The target was the monooxygenase YcnE from Pseudomonadota.

Target sequence: MATHMKTTALLKARPGKEGELIALLRSLASNSRSEPGNLRWDLWQDQHDETTFIIDELYSDIDSVQAHRATPHFRNYTSRINELATRTAVTSRPLDVVS

Starting nanobody, numbered sequentially along the chain: EVQLVESGGGVVQPGGSLRLSCAASGFTSSSGVMYWYRQAAGIERELIASITSGGYSSYVDSVKGRFTISRDNSENTMYLQMNSLRAEDTGLYYCAKLPEGVYLDDDDDLEELAVWGQGTLVTVSS

Folding the sequences together gives this model.
Amino acid sequence: MATHMKTTALLKARPGKEGELIALLRSLASNSRSEPGNLRWDLWQDQHDETTFIIDELYSDIDSVQAHRATPHFRNYTSRINELATRTAVTSRPLDVVS
Amino acid sequence: EVQLVESGGGVVQPGGSLRLSCAASGFTSSSGVMYWYRQAAGIERELIASITSGGYSSYVDSVKGRFTISRDNSENTMYLQMNSLRAEDTGLYYCAKLPEGVYLDDDDDLEELAVWGQGTLVTVSS
């Protein structure tokens, strides 16, 4: 019935900020996974560049993404992220996905 | 013209209960997240609960276990059942919803983009 929504974020830590970035991302992960509409929140690290990270998020529907963006934990994250990393994020609907 | 109208506020003793309603009109669908905010005197409005059109609800810690948000999509109406009320729950309660076709991006401020009701006053006094 509802269409799942995916957020993919690419982050590159600023010099010397990798530890602080990982701490912020782990806190965001814990709080995001507690949201009823969150189906997945996984943090991945580039196998060659230890300063590059991927966040793999999945939500039950677009409303769940909207609710996520309104949470205090997300707003704390966005208020701090730019001093720690460059960030590009895309929220996508299914085009051709299995399951 | 889109509108949100809150009702159900009043004066109640500590430990008491109230049920707030937020009727949405002028929207072409019942989709979209609906939000409850409250504003105590001298403080900025704070988000306290949200509910998706699919019924997923979330709460801030200060109201978890005491407040229950719900919605009736056929009536385009949201509710807030408030139990075990405390003096610190006193304030003006607002509902909020984004206009149709408006979505939050990462840097957006919900409070600046939302349609707001006029608020309903809840007073908890001993």

Every structure and binding outcome described here was computed rather than measured.

The first round changed the binder's S to T at position 57 in CDR2 and D to S at position 109 in CDR3. S57 had grazed target P36, and D109 had formed a salt bridge with target R75. The takeaway was that predicted binding held steady, and the starting design remained the incumbent. T57 still grazed P36, while S109 only brushed R75, suggesting that this salt bridge was dispensable.

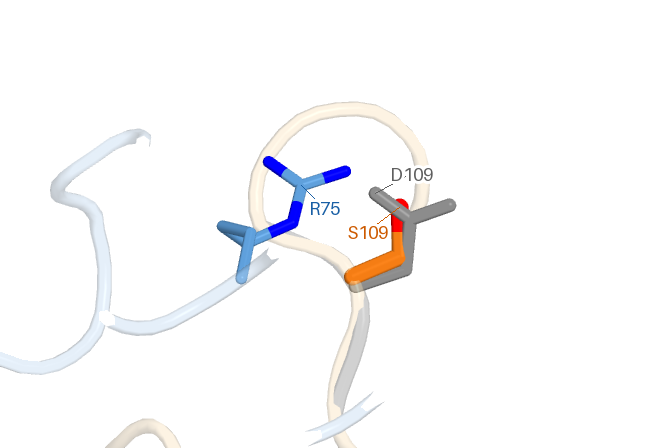
D to S at position 109 is shown beside target R75, with the old side chain gray, the new one orange and the target blue. These views use one predicted model apiece and draw its polar contacts as dashes; some don't hold up in repeat predictions, and the text doesn't count them.

Round 2 changed Y to I at position 56 in CDR2, where tyrosine had rested against target P36, G37 and S60 and hydrogen-bonded to S60. The mutation was predicted to be affinity-enhancing and was carried forward. I56 retained only the P36 contact, which binder S58 now shared. Binder G32 lost its backbone hydrogen bond to target D63, and binder V33 its contact with target A67. The smaller side chain may have let the loop settle better around P36, although the contacts alone did not explain the gain.

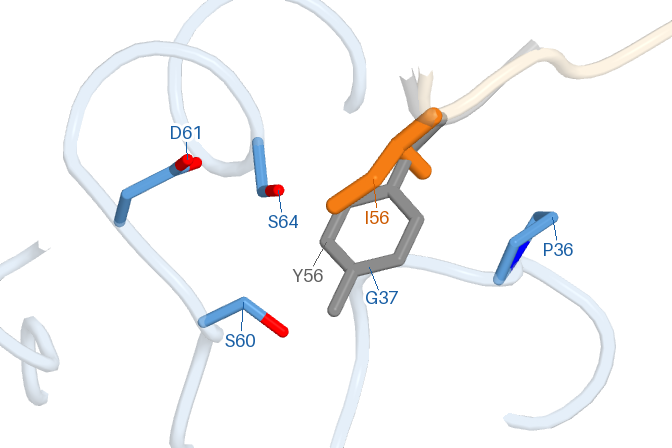
Y to I at position 56 is shown with target P36, G37 and S60.

Round 3 changed G to R at position 32, a CDR1 site in marginal contact with target D63. There was reason to expect weaker binding, and the incumbent stayed. R32 merely skimmed target Q66, and binder S58 lost its packing against target P36. Arginine perhaps restricted the loop without adding a useful interaction.

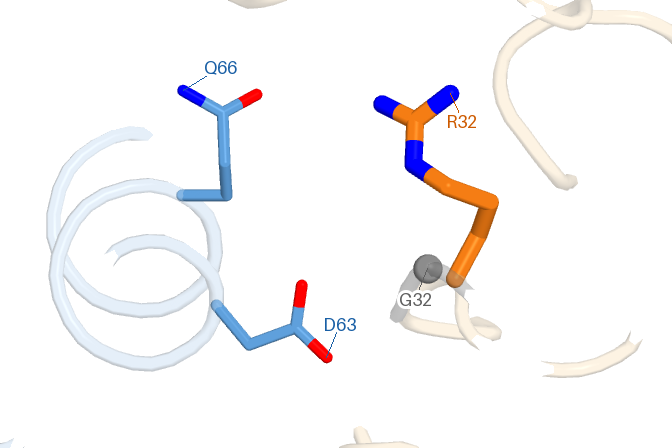
G to R at position 32 is shown with target D63 and Q66.

Round 4 changed L to Y at position 104 in CDR3. Leucine had lain against target R69 and A70, with backbone hydrogen bonds to target Q66 and R69. In the predictions, the mutant looked like a large step backward and was discarded. It could not be placed reliably on the target, possibly because the aromatic ring was too bulky so close to the helix.

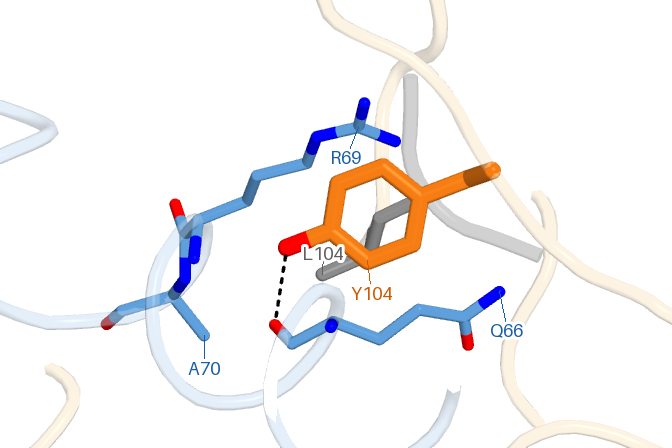
L to Y at position 104 is shown with target Q66, R69 and A70.

Round 5 changed D to Y at position 105 and D to N at position 109, both in CDR3. D105 had grazed target R69, and D109 had paired with target R75. Modelled binding held steady, leaving the incumbent in place. Y105 and N109 only brushed those respective arginines, again suggesting that the salt bridge mattered little, perhaps because binder E111 also paired with R75.

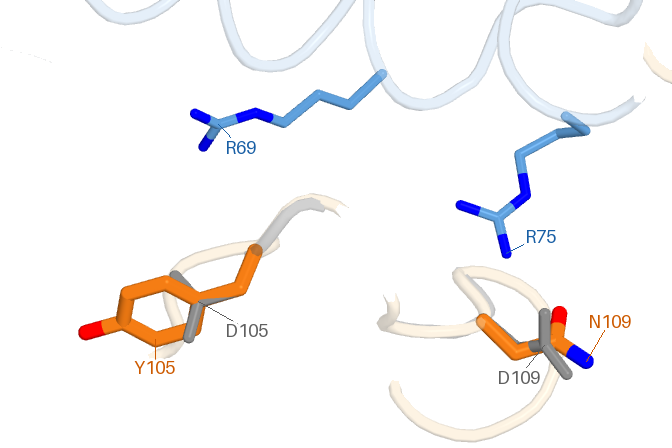
D to Y at position 105 and D to N at position 109 are shown with target R69 and R75.

Round 6 changed I to T at position 56 and L to Y at position 110 in CDR3. I56 had rested on target P36, while L110 had lightly touched target A70 and R75. The pair was computed to be strongly affinity-reducing and was dropped. No dependable binding arrangement emerged. Lost hydrophobic contact at 56 or added bulk at 110 could have been responsible.

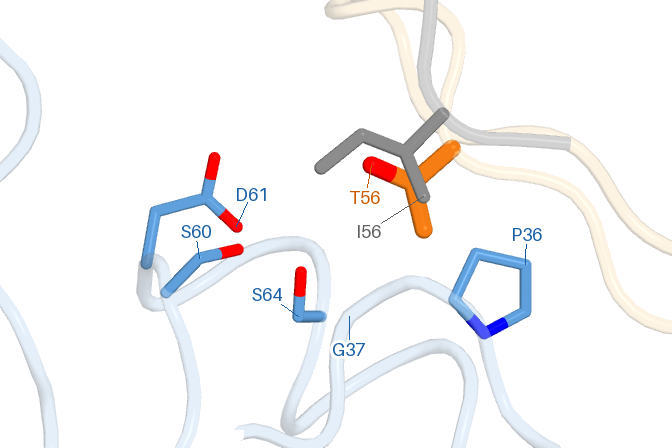
I to T at position 56 is shown with target P36, G37 and S60.

Round 7 changed V to P at position 33 in CDR1, where valine had leaned on target D63. There was reason to expect much weaker binding, so valine stayed. The mutant's position on the target was uncertain. Proline, which constrains the backbone and lacks an amide hydrogen, may have distorted the loop.

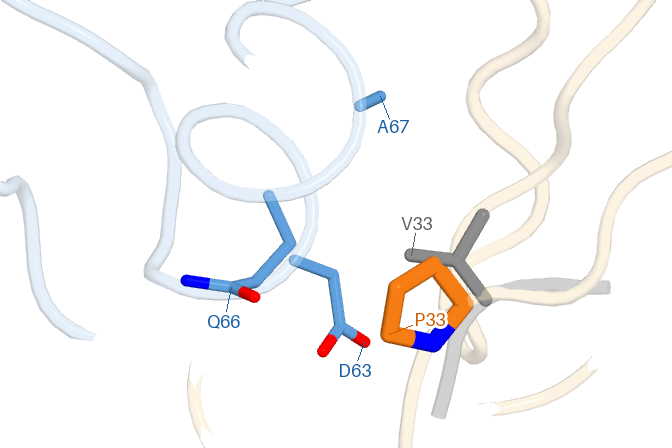
V to P at position 33 is shown with target D63, Q66 and A67.

Round 8 changed D to L at position 106 in CDR3. Aspartate had formed salt bridges with target R69 and R87 and lain against target F74. The predicted result looked like a wash, and the incumbent was retained. L106 nestled against F74 and R87, so nonpolar contact plausibly made up for the lost charge pairing.

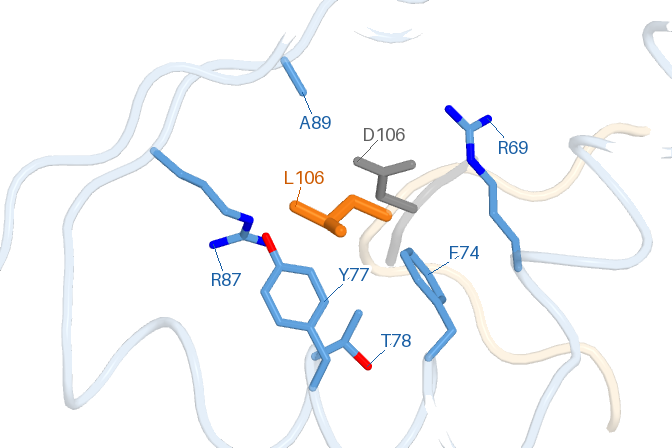
D to L at position 106 is shown with target R69, F74 and R87.

Round 9 changed I to L at position 56 and S to P at position 57. I56 had sat against target P36, which S57 only grazed. The takeaway was that predicted binding improved, and both mutations entered the incumbent. L56 and P57 made the same contacts as their predecessors, leaving the gain unexplained. A better-fitting leucine or a stiffer CDR2 was possible, but neither mutation was tested alone.

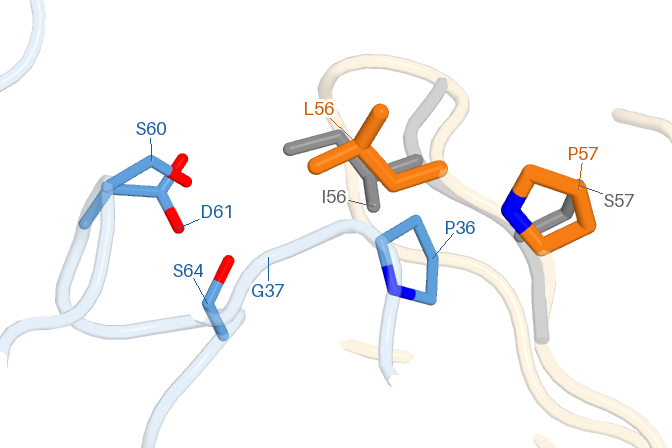
I to L at position 56 and S to P at position 57 are shown with target P36, G37 and S60.

Round 10 changed T to E at position 52 in CDR2 and L to S at position 98 in CDR3. T52 had pressed against target D63, and L98 had brushed target Q66. The prediction marked the pair as sharply affinity-reducing, and neither was kept. The complex could not be modelled with confidence. Glutamate may have repelled D63, or losing leucine may have unsettled CDR3.

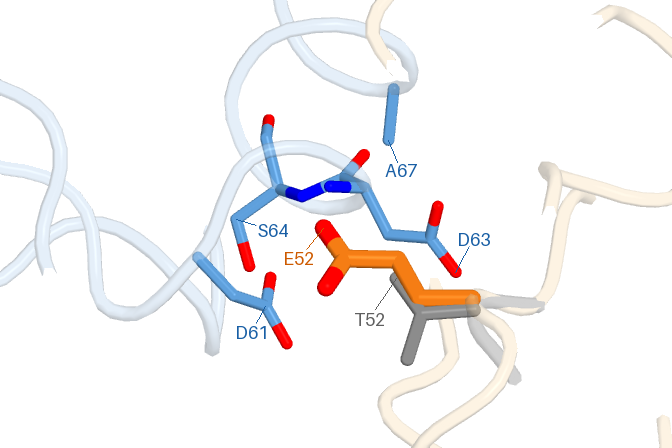
T to E at position 52 is overlaid on the incumbent's pose, with target D61, D63, S64 and A67.

Round 11 changed V to T at position 102 and Y to N at position 103 in CDR3. V102 had skimmed target Q66, while Y103 had covered target I62 and Q66. Much weaker binding was expected, and the incumbent stood. T102 made no consistent contact, and N103 reached only Q66. Loss of aromatic packing against I62 was a likely cause, though the mutations were not separated.

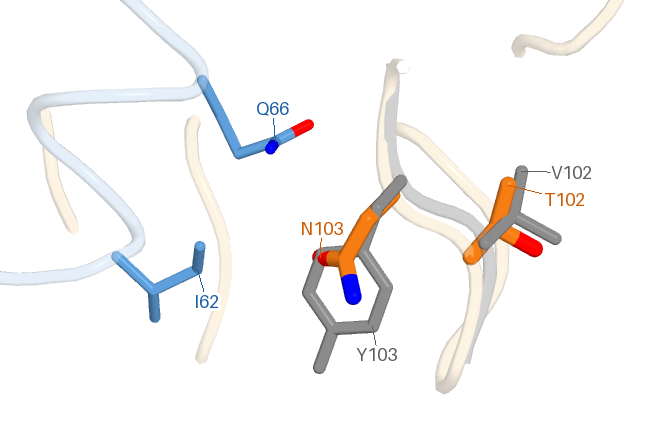
V to T at position 102 and Y to N at position 103 are shown with target I62 and Q66.

Round 12 changed T to H at position 52 and L to T at position 56, which had contacted target D63 and P36, respectively. The modelled mutant looked like a major setback and was set aside. It had no trustworthy placement. Histidine may have crowded D63, or threonine may have been too polar for P36; the effects could not be disentangled.

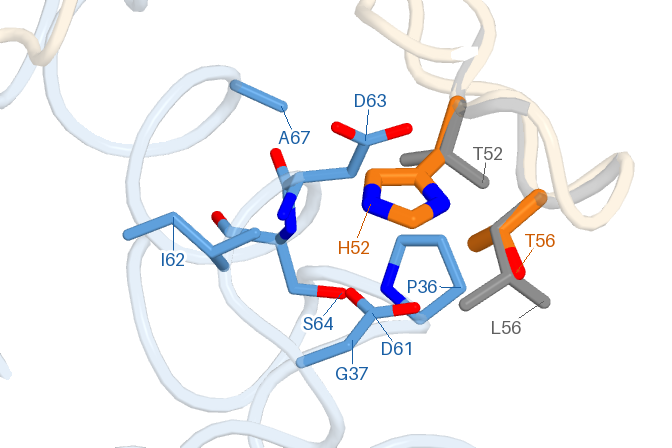
T to H at position 52 and L to T at position 56 are overlaid on the incumbent's pose, with target P36 and D63.

Round 13 repeated V to P at position 33, now alongside L56 and P57, with valine still resting on target D63. Predicted binding deteriorated severely, and the mutation was again dropped. Once more no reliable complex emerged, consistent with a CDR1 backbone that could not accommodate proline.

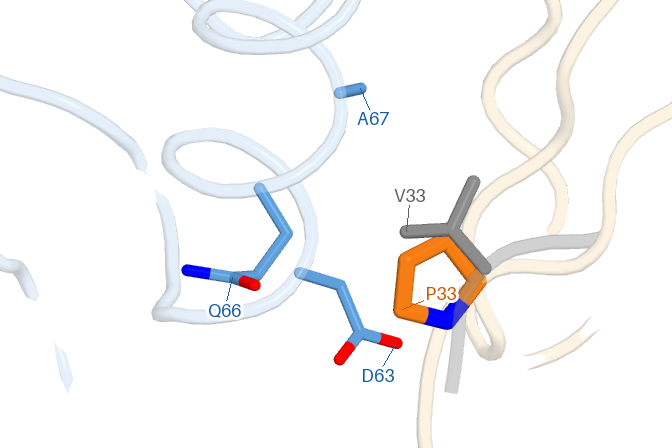
V to P at position 33 is shown beside target D63, Q66 and A67.

Round 14 changed L to S at position 104, where leucine still lay against target R69 and A70 and made backbone hydrogen bonds to target Q66 and R69. The mutation was predicted to be strongly affinity-reducing, so leucine stayed. S104 kept the backbone bonds and added a hydrogen bond to Q66, and binder Y35 gained one to the Q66 backbone, but leucine's packing was gone. Together with the tyrosine result, this suggested that the site needed a medium-sized nonpolar side chain more than extra hydrogen bonds.

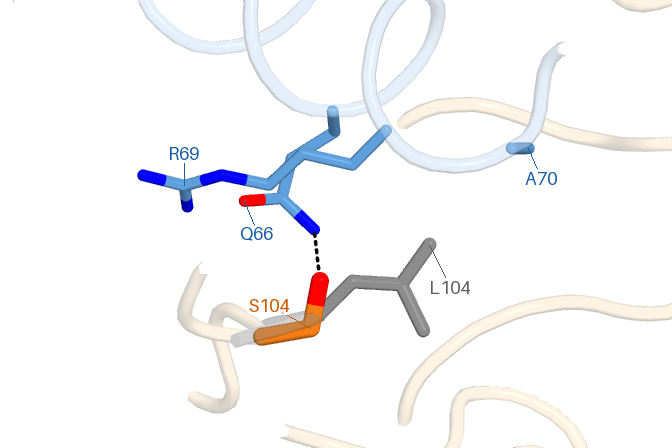
L to S at position 104 is shown with target Q66, R69 and A70.

Round 15 changed S to N at position 58 in CDR2, where serine by then had no persistent target contact. There was reason to expect stronger binding, and the mutant became the incumbent. N58 lightly touched target E35, P36 and A67. Its longer polar side chain may have filled a gap, although such faint contacts offered only a partial explanation.

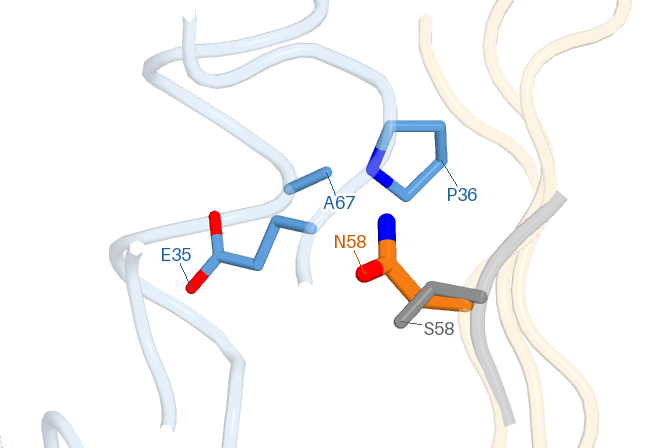
S to N at position 58 is shown with target E35, P36 and A67.

Round 16 changed N to K at position 58 and L to T at position 98. N58 had brushed target E35, P36 and A67, and L98 target Q66. Computationally, the mutant looked like a long step backward and was not kept. Its placement was unresolved. Lysine may have fitted poorly, or L98 may have been supporting CDR3, but neither effect was isolated.

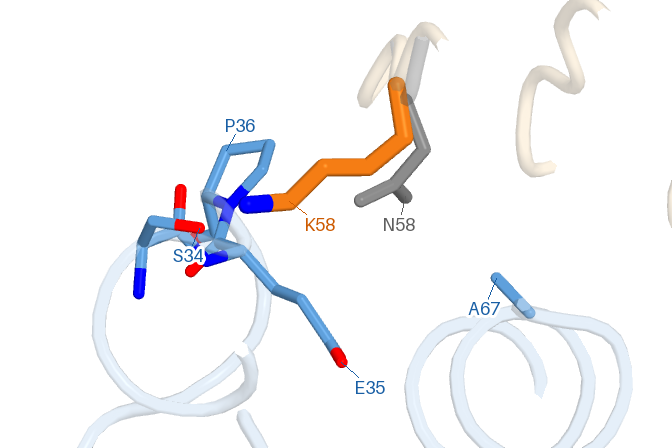
N to K at position 58 is overlaid on the incumbent's pose, with target S34, E35, P36 and A67.

The best design overall carried Y to L at position 56, S to P at position 57 and S to N at position 58. It was predicted to bind far better than the start, with a confidently modelled interface.

Final sequence: EVQLVESGGGVVQPGGSLRLSCAASGFTSSSGVMYWYRQAAGIERELIASITSGGLPNYVDSVKGRFTISRDNSENTMYLQMNSLRAEDTGLYYCAKLPEGVYLDDDDDLEELAVWGQGTLVTVSS

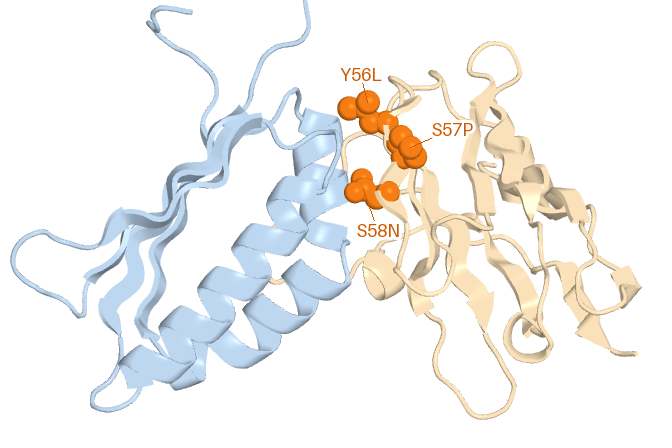
The final complex is shown with the target pale blue, the binder pale orange and the side chains that differ from the start as orange spheres.

Overall, the predictions favored a binder that packed along the target's I62 to A70 helix, using aromatic Y103 against I62 and Q66, aliphatic L104 against R69 and A70, and compact V33 and T52 against D63. The gains came in CDR2 near target P36, from an aliphatic residue at 56, best as leucine accompanied by P57, and asparagine at 58. Binder S53 hydrogen-bonded to target D63, Y35 and L47 met target A70, V60 met target P72, and E111 paired with target R75, but none of these was varied. The acidic side chains at binder positions 106 and 109 each appeared replaceable. The predictions argued against arginine at 32, proline at 33, and serine or tyrosine at 104. On the evidence of paired mutations only, they also disfavored glutamate or histidine at 52, threonine at 56, lysine at 58, small polar residues at 98 and loss of the ring at 103.